A binding site that mixes hydrocarbon with charge poses a chemical problem: a partner has to cover the nonpolar side chains without leaving the polar ones stripped of water and unpaired. The target here, a DUF2203 domain-containing protein from Archangiaceae, presented such a surface. Its site was largely helical, with leucine, isoleucine, valine and alanine lying among charged and polar residues, and it took in a short strand and some loop residues.

Target sequence: MRYFGVDEANRVVPLLTRTFEKVRPWVSRAQELSKELEALKGQGKRDAFTETLQEQHARLLEQIRTELHPLQEMGIEVKTADGLVDFHALLGGRTVYLCWRYGETAVGHWHELDTGFAGRQRIEDPEAFTPTYLS

The starting design, an 87-residue minibinder: SNYRIVIVIKFMEVPLKNATKDYGKKKGLSDEEAEEIYDELVERLKDASEEAADELQSIGNALLAAGGDEEYDEALEKYADFIEEHL

Computed backbone of the complex, before any changes:
């Protein structure tokens, strides 16, 4: 398990911002394609246009996987498709999450493992979060 | 935690919600009761395996691609099994 310090997490924010700047439009397009495909299926249409939309939908998923997989390799947890991520961190020996959402210029919040984004609190003492790598 | 399950759920939201309603109708449930099943399933899947993400993606693709009632019913049966396995 990799545990991030606040400085370490902040160094990743430019990568996160670029990643989700790219991914967010792809997610929106995929959702629109799902709606369109569902409507066309209800009409009983299975033609070349429908097949084209299915191919676009599948390609978007693969593009998103390519962009997000490196984050998983770094130990970063993507919690929503629109850019909510958590980092495992240690606060006084207790495992918590450092929290970042797309549009934030820095990692400025943390929360307990079980409270999620809604329970996040401002970081008052960044040095209280100890970076380490435990297995 | 698995980013793939998060992405699959988001991509397949419409067909999965509709399929959950159809699953509920076969069980005698209202659309509101089916929506509760869907919300519970999504919550349970937050920590799901890569294998669960692959299976759900396959189910969602089959639901979207179904050209007739027989294909849809086959995909719906796989989805029903998936729901019951994860709830």
């Amino acid at each position: 398990m990799r545990y991030f310090g606040v400085d370490e997490a902040n160094r990743v924010v430019p990568l996160l911002t670029r990643t989700f700047e790219k991914v967010r439009p792809w997610v929106s397009r995929a959702q629109e394609l799902s709606k369109e495909l569902e409507a066309l299926k209800g009409q009983g249409k299975r033609d070349a246009f429908t097949e084209t939309l299915q191919e676009q939908h599948a390609r978007l998923l693969e593009q998103i996987r390519t962009e997000l997989h490196p984050l998983q390799e770094m130990g970063i947890e993507v919690k929503t498709a629109d850019g909510l991520v958590d980092f495992h961190a240690l606060l006084g020996g207790r495992t918590v999450y450092l929290c970042w959402r797309y549009g934030e210029t820095a990692v400025g919040h943390w929360h307990e493992l079980d409270t999620g984004f809604a329970g996040r609190q401002r970081i008052e003492d960044p040095e209280a979060f100890t970076p380490t790598y435990l297995s | 935690s698995n980013y793939r399950i998060v992405i699959v759920i988001k991509f397949m939201e419409v067909p999965l919600k509709n399929a959950t309603k159809d699953y509920g109708k076969k069980k005698g449930l209202s659309d509101e009761e089916a929506e509760e099943i869907y919300d519970e399933l999504v919550e349970r899947l937050k920590d799901a395996s890569e294998e669960a993400a692959d299976e759900l993606q396959s189910i969602g693709n089959a639901l979207l691609a179904a050209g007739g009632d027989e294909e849809y019913d086959e995909a719906l049966e796989k989805y029903a099994d998936f729901i019951e396995e994860h709830l």

All structures and outcomes described here were predicted by computation, and none was tested in an experiment. Every mutation was made in the binder, and each variant was built from and compared with the working design, meaning the best design up to that point.

## Variant 1: Glu13→Tyr and Asn18→Leu

The call for Glu13→Tyr with Asn18→Leu was that predicted binding fell sharply. In the binder's first helix, Glu13 had only grazed target Gln31, while Asn18 had hydrogen-bonded to target Glu38. A leucine side chain cannot make that bond, which may have contributed, but the variant could not be placed reliably on the target, so its contacts were unknown. The starting design stayed.

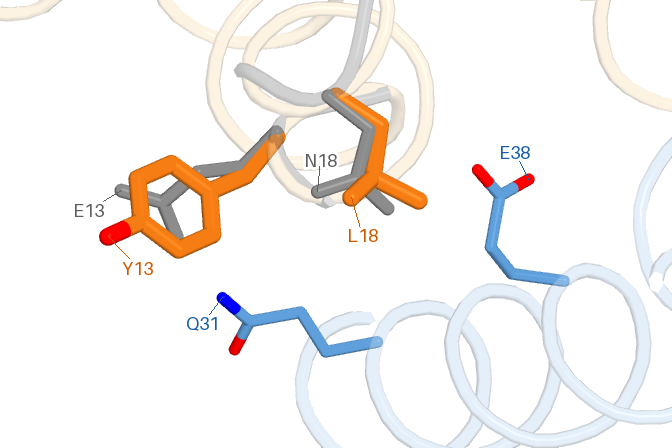
Glu13→Tyr and Asn18→Leu laid onto the earlier design's pose, with old side chains gray, new ones orange, and target Gln31 and Glu38 blue. Here and below, any dashes link polar atoms that lie close in one sampled model; only those that persist from model to model count as bonds in the text.

## Variant 2: Arg4→Trp and Gly67→Asp

According to the prediction, Arg4→Trp with Gly67→Asp made the binder better at holding the target. Arg4, in the first helix, had put a positive charge beside target Arg65. Tryptophan lay against that arginine and target Leu61, plausibly replacing repulsion with packing, and binder Glu50 and Asp54 gained salt bridges to the same arginine. In a binder loop, Asp67 rested on target Arg46, which glycine had hardly reached. The credit could not be divided, and both mutations were carried forward.

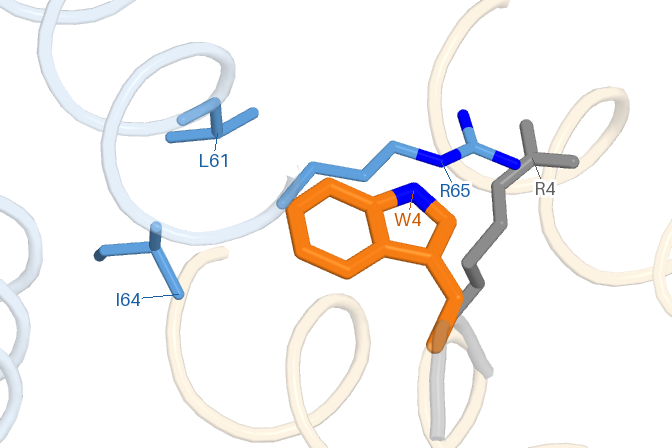
Arg4→Trp, with target Leu61, Ile64 and Arg65.

## Variant 3: Tyr3→Val and Asn61→Ser

Tyr3→Val and Asn61→Ser on the binder sent computed binding up against the working design. The smaller valine kept tyrosine's contacts with target Leu68 and Val78, and a backbone hydrogen bond formed with target Gln72. Binder Ile7 shifted from target Leu68 and Ala81 toward Leu61, Ile64 and Arg65, suggesting that the first helix had settled differently. In the third helix, Asn61 had brushed target His57, and serine made no lasting contact. Both mutations were kept, their separate effects unknown.

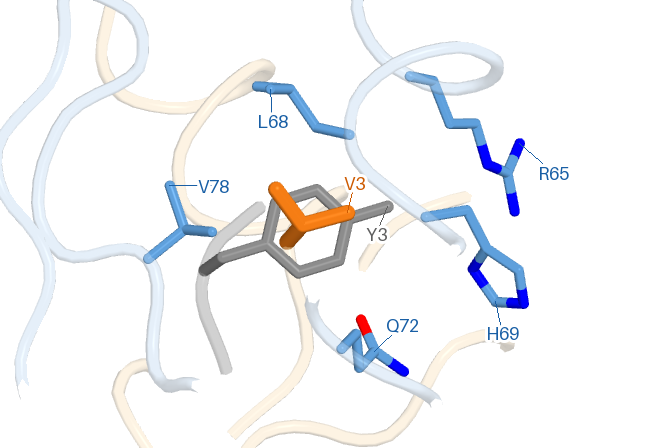
Tyr3→Val, with target Leu68, Gln72 and Val78 among the residues drawn.

## Variant 4: Gly67's successor, Asp67→Trp

The Asp67→Trp variant was assessed next, and its modelled binding was weaker than that of the working design. Aspartate had lain against target Arg46, whereas the indole spread over target Lys45, Arg46 and Thr50. Far from this loop, binder Val3 lost its backbone hydrogen bond to target Gln72. The bulky ring may have suited this polar patch poorly and nudged the whole binder. Asp67 was retained.

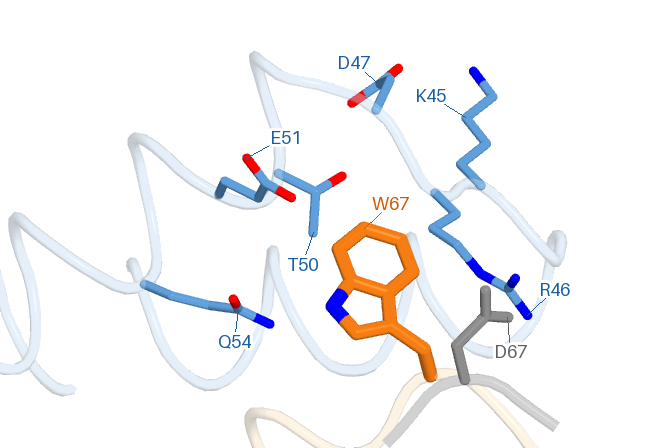
Asp67→Trp beside target Lys45, Arg46, Thr50 and their neighbours.

## Variant 5: Met12→Gln and Asp67→Trp

The verdict on Met12→Gln with Asp67→Trp was greatly reduced predicted binding. Met12, in the first helix, had leaned on target His57, but glutamine only skimmed target Leu61. Trp67 again made broad contact, here including target Leu40, Lys41 and Arg46. Since tryptophan alone had cost less, the polar amide at position 12 probably added a penalty by giving up nonpolar packing. Neither mutation was kept.

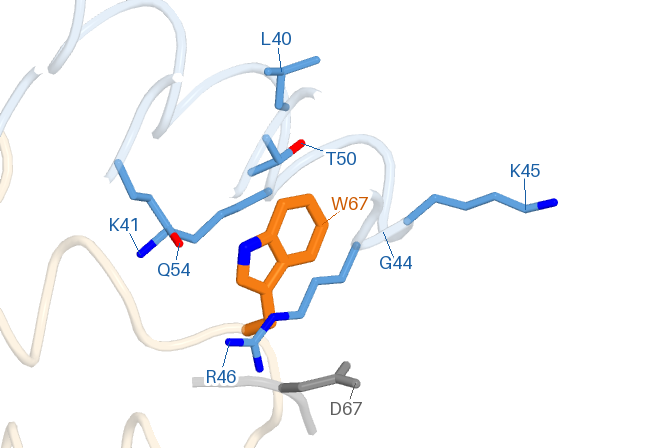
Asp67→Trp with nearby target residues, including Leu40, Lys41, Arg46 and Thr50.

## Variant 6: Phe11→Ile

For Phe11→Ile, the call was a large rise in predicted binding. From the first helix, phenylalanine had contacted target Val27, Ala30, Gln31, Leu61 and Ile64. Isoleucine kept Ala30 and Leu61, along with the backbone hydrogen bond to target Ser34. Although it touched less, its neighbours found new partners: binder Trp4 reached target Ile64, and binder Ile7 returned to target Leu68. A compact aliphatic group may therefore have let the helix seat better than the ring allowed. Ile11 entered the working design.

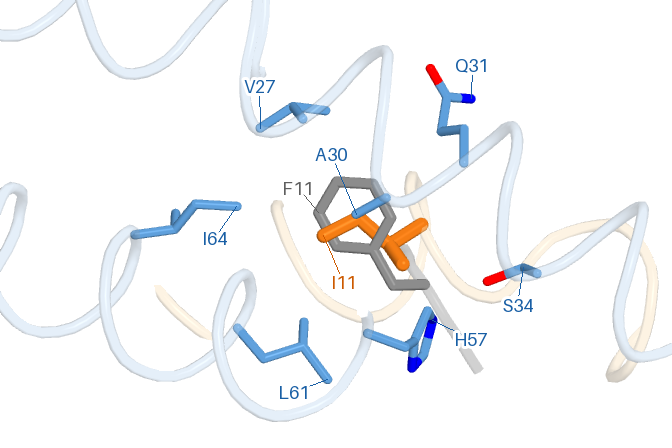
Phe11→Ile among target Val27, Ala30, Gln31, Ser34, His57, Leu61 and Ile64.

## Variant 7: Val14→Ile and Pro15→Ala

By the prediction, Val14→Ile with Pro15→Ala left the binder about as good at holding the target. Ile14 kept valine's contacts with target Lys35 and Glu38 and added Ser34, while Ala15 gave up proline's contact with that serine. Alanine generally suits a helix better than proline, but no net benefit appeared, and the pair was set aside.

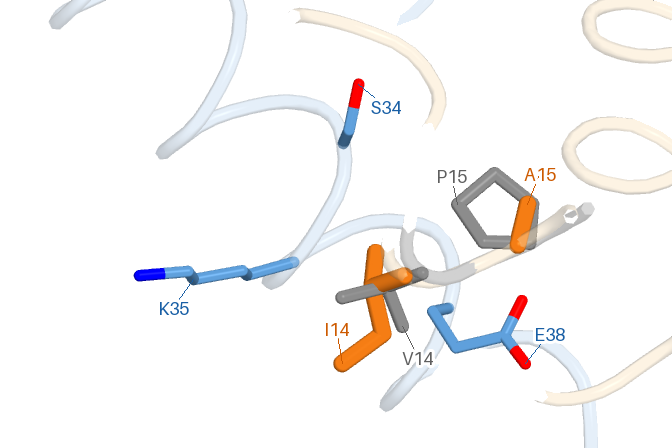
Val14→Ile and Pro15→Ala, with target Ser34, Lys35 and Glu38.

## Variant 8: Ile11→Trp and Leu64→Tyr

With Ile11→Trp and Leu64→Tyr on the binder, computed binding dropped far below that of the working design. Ile11 had fitted against target Ala30 and Leu61, and the third helix's Leu64 against target Ser34, Leu37 and Glu38. No trustworthy bound arrangement emerged for the variant. Crowding by the larger rings was a reasonable inference, though neither could be blamed individually. Both mutations were discarded.

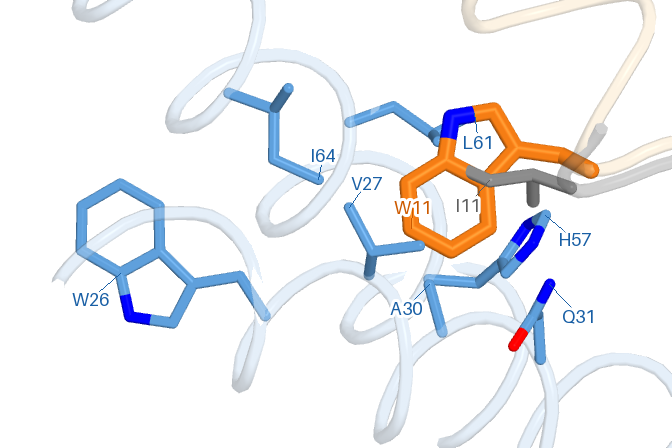
Ile11→Trp, with surrounding target residues including Trp26, Ala30 and Leu61.

## Variant 9: Val14→Phe and Asp67→Asn

The variant carrying Val14→Phe and Asp67→Asn had expected binding on par with the working design. Phe14 met the same target residues as valine, Lys35 and Glu38. Asn67 stayed against target Arg46 but, being neutral, lost the salt bridge that aspartate made in the working design. Unless the two changes offset each other, that bridge was worth little. Neither was adopted.

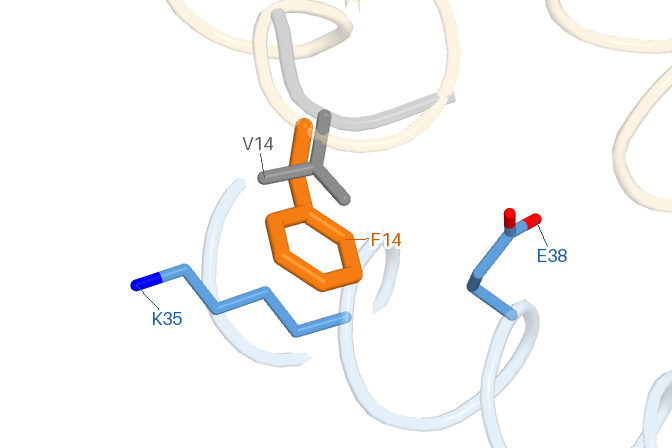
Val14→Phe beside target Lys35 and Glu38.

## Variant 10: Leu63→Tyr

The predicted verdict on Leu63→Tyr was essentially unchanged binding. This third-helix leucine had scarcely reached target Lys41, whereas tyrosine lay along it and formed a hydrogen bond. Meanwhile binder Tyr72 lost that lysine, and binder Met12 lost target His57. The gains and losses may have cancelled, and Leu63 stayed.

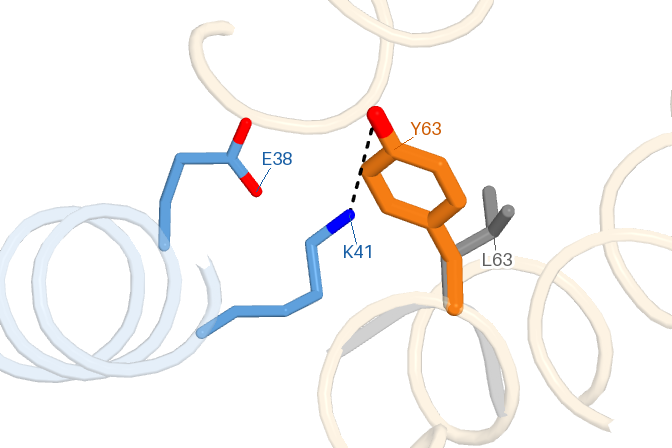
Leu63→Tyr, with target Glu38 and Lys41.

## Variant 11: Ile11→Ser and Leu63→Phe

The call for Ile11→Ser with Leu63→Phe was that modelled binding went down. Ser11 had backbone hydrogen bonds with target Ser34 and His57 but no longer covered target Ala30 and Leu61. Phe63 gained a backbone hydrogen bond with target Lys41. Such bonds largely replace bonds to water, so they probably could not repay the lost hydrophobic burial, although serine was not tested alone. The working design stood.

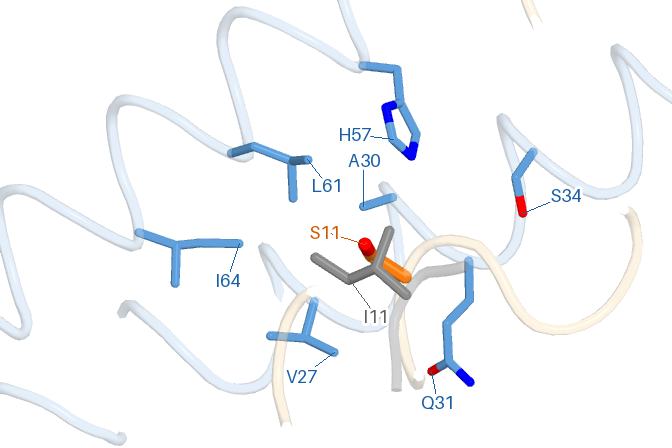
Ile11→Ser, with target Ala30, Ser34, His57, Leu61 and their neighbours.

## Variant 12: Met12→Tyr and Ala65→Ser

According to the prediction, Met12→Tyr with Ala65→Ser made the binder neither noticeably better nor worse at holding the target. Tyr12 kept contact with target His57 and added Leu61, and Ser65 in the third helix formed a backbone hydrogen bond with target Arg46, which alanine had only grazed. Binder Pro15 lost target Ser34, perhaps offsetting these additions. Neither mutation was carried forward.

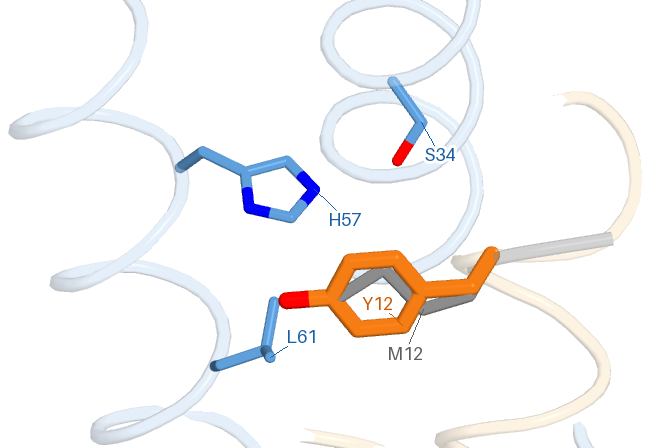
Met12→Tyr, with target Ser34, His57 and Leu61.

## Variant 13: Ser1→Ala and Glu71→Gly

Ser1→Ala and Glu71→Gly on the binder left computed binding roughly flat against the working design. At the binder's amino terminus, alanine rested on target Glu77, which serine had merely brushed. In the fourth helix, glycine removed Glu71's salt bridge to target Arg46. Ion pairs surrounded by water often contribute little, and this may have been one. The working design was unchanged.

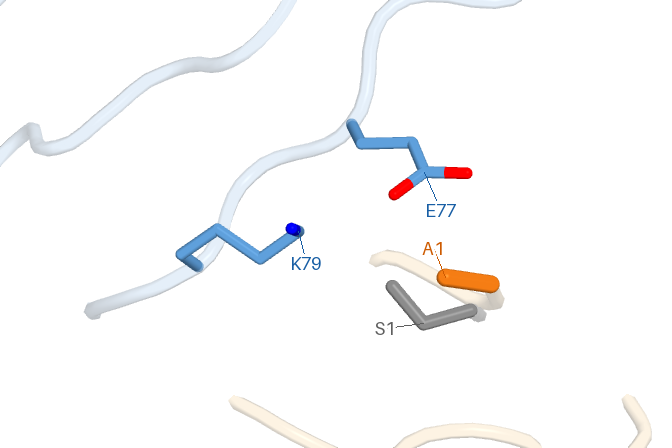
Ser1→Ala beside target Glu77 and Lys79.

## Variant 14: Met12→Phe

When the Met12→Phe variant was assessed, its predicted binding was about level with that of the working design. Like tyrosine, phenylalanine kept target His57 and added Leu61, while binder Pro15 again lost target Ser34. Position 12 thus seemed to need nonpolar surface against the histidine, with little preference between a thioether and a ring. Met12 remained.

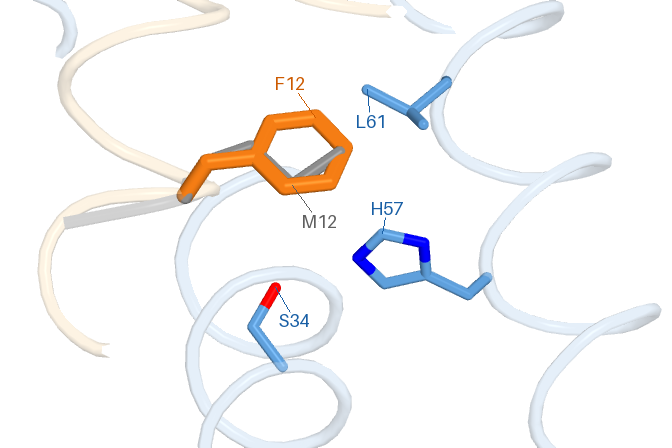
Met12→Phe, with target Ser34, His57 and Leu61.

## Variant 15: Ser1→Gln

The verdict on Ser1→Gln was no appreciable change in expected binding. Serine had made glancing contact with target Glu77 and Lys79, and the longer glutamine settled against Glu77. Chain ends are often mobile, which may explain why closer contact brought no benefit. Ser1 was retained.

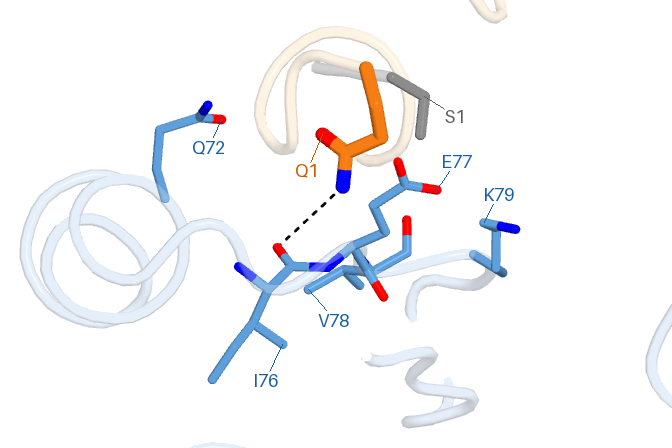
Ser1→Gln, with target Gln72 and Ile76 through Lys79.

## Variant 16: Asp67→Arg and Glu71→Asp

For Asp67→Arg with Glu71→Asp, the call was that predicted binding stayed about flat. Both original side chains had formed salt bridges with target Arg46. Arg67 paired with target Glu51 instead, and the shorter Asp71 found no stable partner. Because this region offered charges of both signs, the new pairing may have made up for what was lost. Neither mutation was kept.

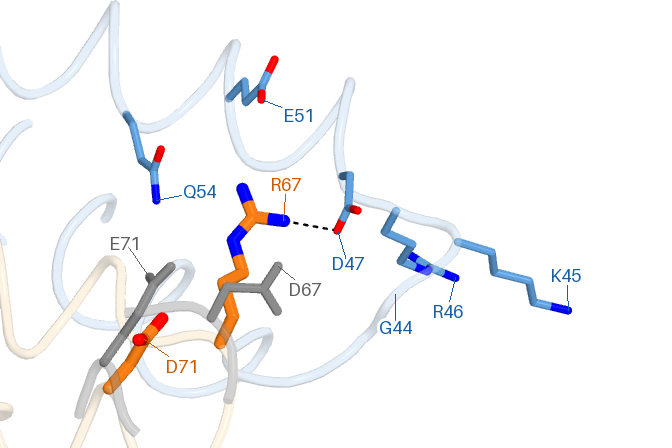
Asp67→Arg and Glu71→Asp near target Arg46, Glu51 and their neighbours.

## Variant 17: Ile11→Phe and Glu50→Trp

In the prediction, Ile11→Phe with Glu50→Trp made the binder much worse at holding the target. Phe11 kept isoleucine's contacts and added target Gln31. In the third helix, Trp50 exchanged a salt bridge with target Arg65 for packing against Arg65, His69 and Gln72. Undoing the favourable mutation of variant 6 could have explained much of the loss, so the tryptophan's share was uncertain. Both were dropped.

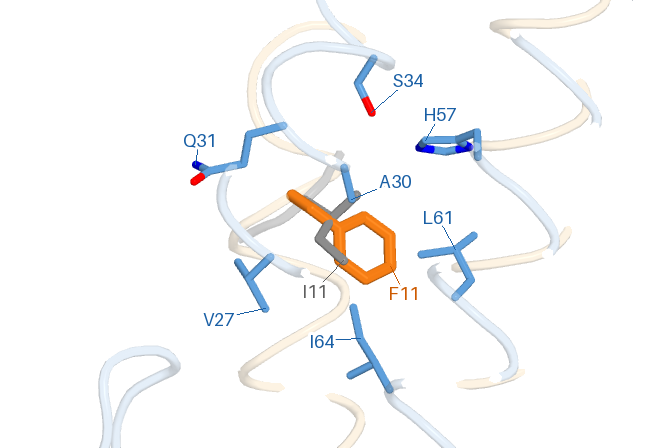
Ile11→Phe, with surrounding target residues including Ala30, Gln31, Ser34 and Leu61.

## Variant 18: Val6→Tyr and Gln57→Tyr

Val6→Tyr and Gln57→Tyr on the binder brought modelled binding down relative to the working design. Val6 had sat on Thr80 of the target's strand, but tyrosine only skimmed target Lys79. Tyr57, in the third helix, touched target Leu61 as glutamine had. Binder Val3 lost packing against target Leu68 and Gln72, and binder Trp4 against target Ile64, suggesting that added bulk had displaced the first helix. Neither mutation was adopted.

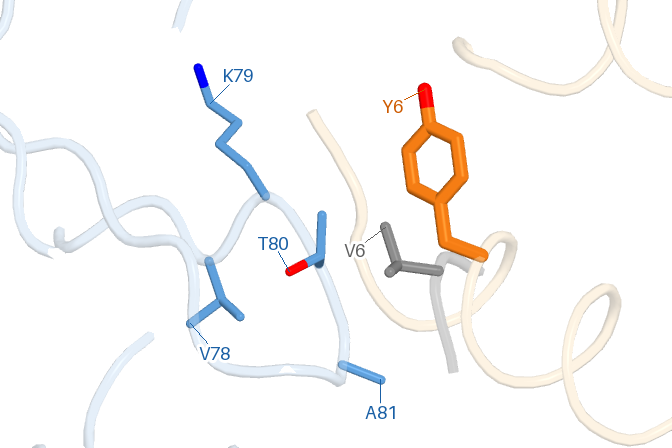
Val6→Tyr, with target Val78, Lys79, Thr80 and Ala81.

## The resulting design and the target's preferences

The best design overall was variant 6, whose predicted binding was far better than that of the start. It carried Tyr3→Val, Arg4→Trp, Phe11→Ile, Asn61→Ser and Gly67→Asp.

Its sequence: SNVWIVIVIKIMEVPLKNATKDYGKKKGLSDEEAEEIYDELVERLKDASEEAADELQSIGSALLAADGDEEYDEALEKYADFIEEHL

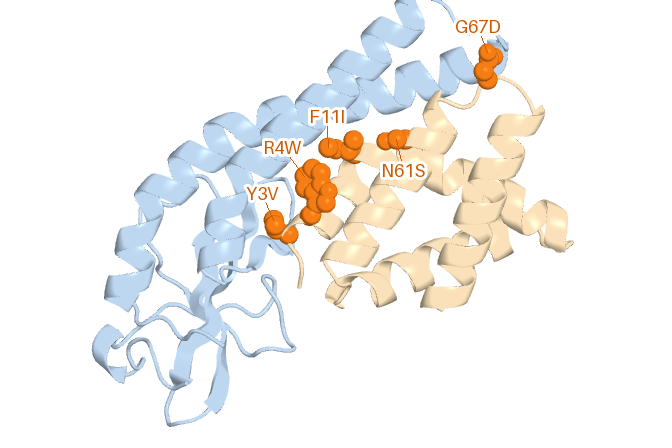
The whole final complex, with the target pale blue, the binder pale orange, and side chains that differ from the start as orange spheres.

The predictions favoured an interface carried by a closely fitted, largely hydrophobic first helix. The clearest preference was at binder position 11, where isoleucine against target Ala30 and Leu61 far outdid phenylalanine, and variants containing tryptophan or serine also lost ground. The favoured helix had compact valines at 3 and 6, isoleucine at 7, and tryptophan in place of a positive charge at 4. It also had methionine or an aromatic ring at 12, facing target His57, and a hydrogen-bonding asparagine at 18, facing target Glu38. Several of these preferences rested on paired mutations, and position 7 was never varied.

In support, binder Leu64 covered target Leu37, and binder Glu50 and Asp54 paired with target Arg65. Binder positions 1, 14, 15, 63, 65 and 71 tolerated substitutions, and 67 accepted polar side chains of differing charge. The predictions argued against tryptophan at 67 and, less directly, against glutamine at 12 and large rings at 6 or 64. Overall they favoured side chains sized to their place over those that simply touched more of the target.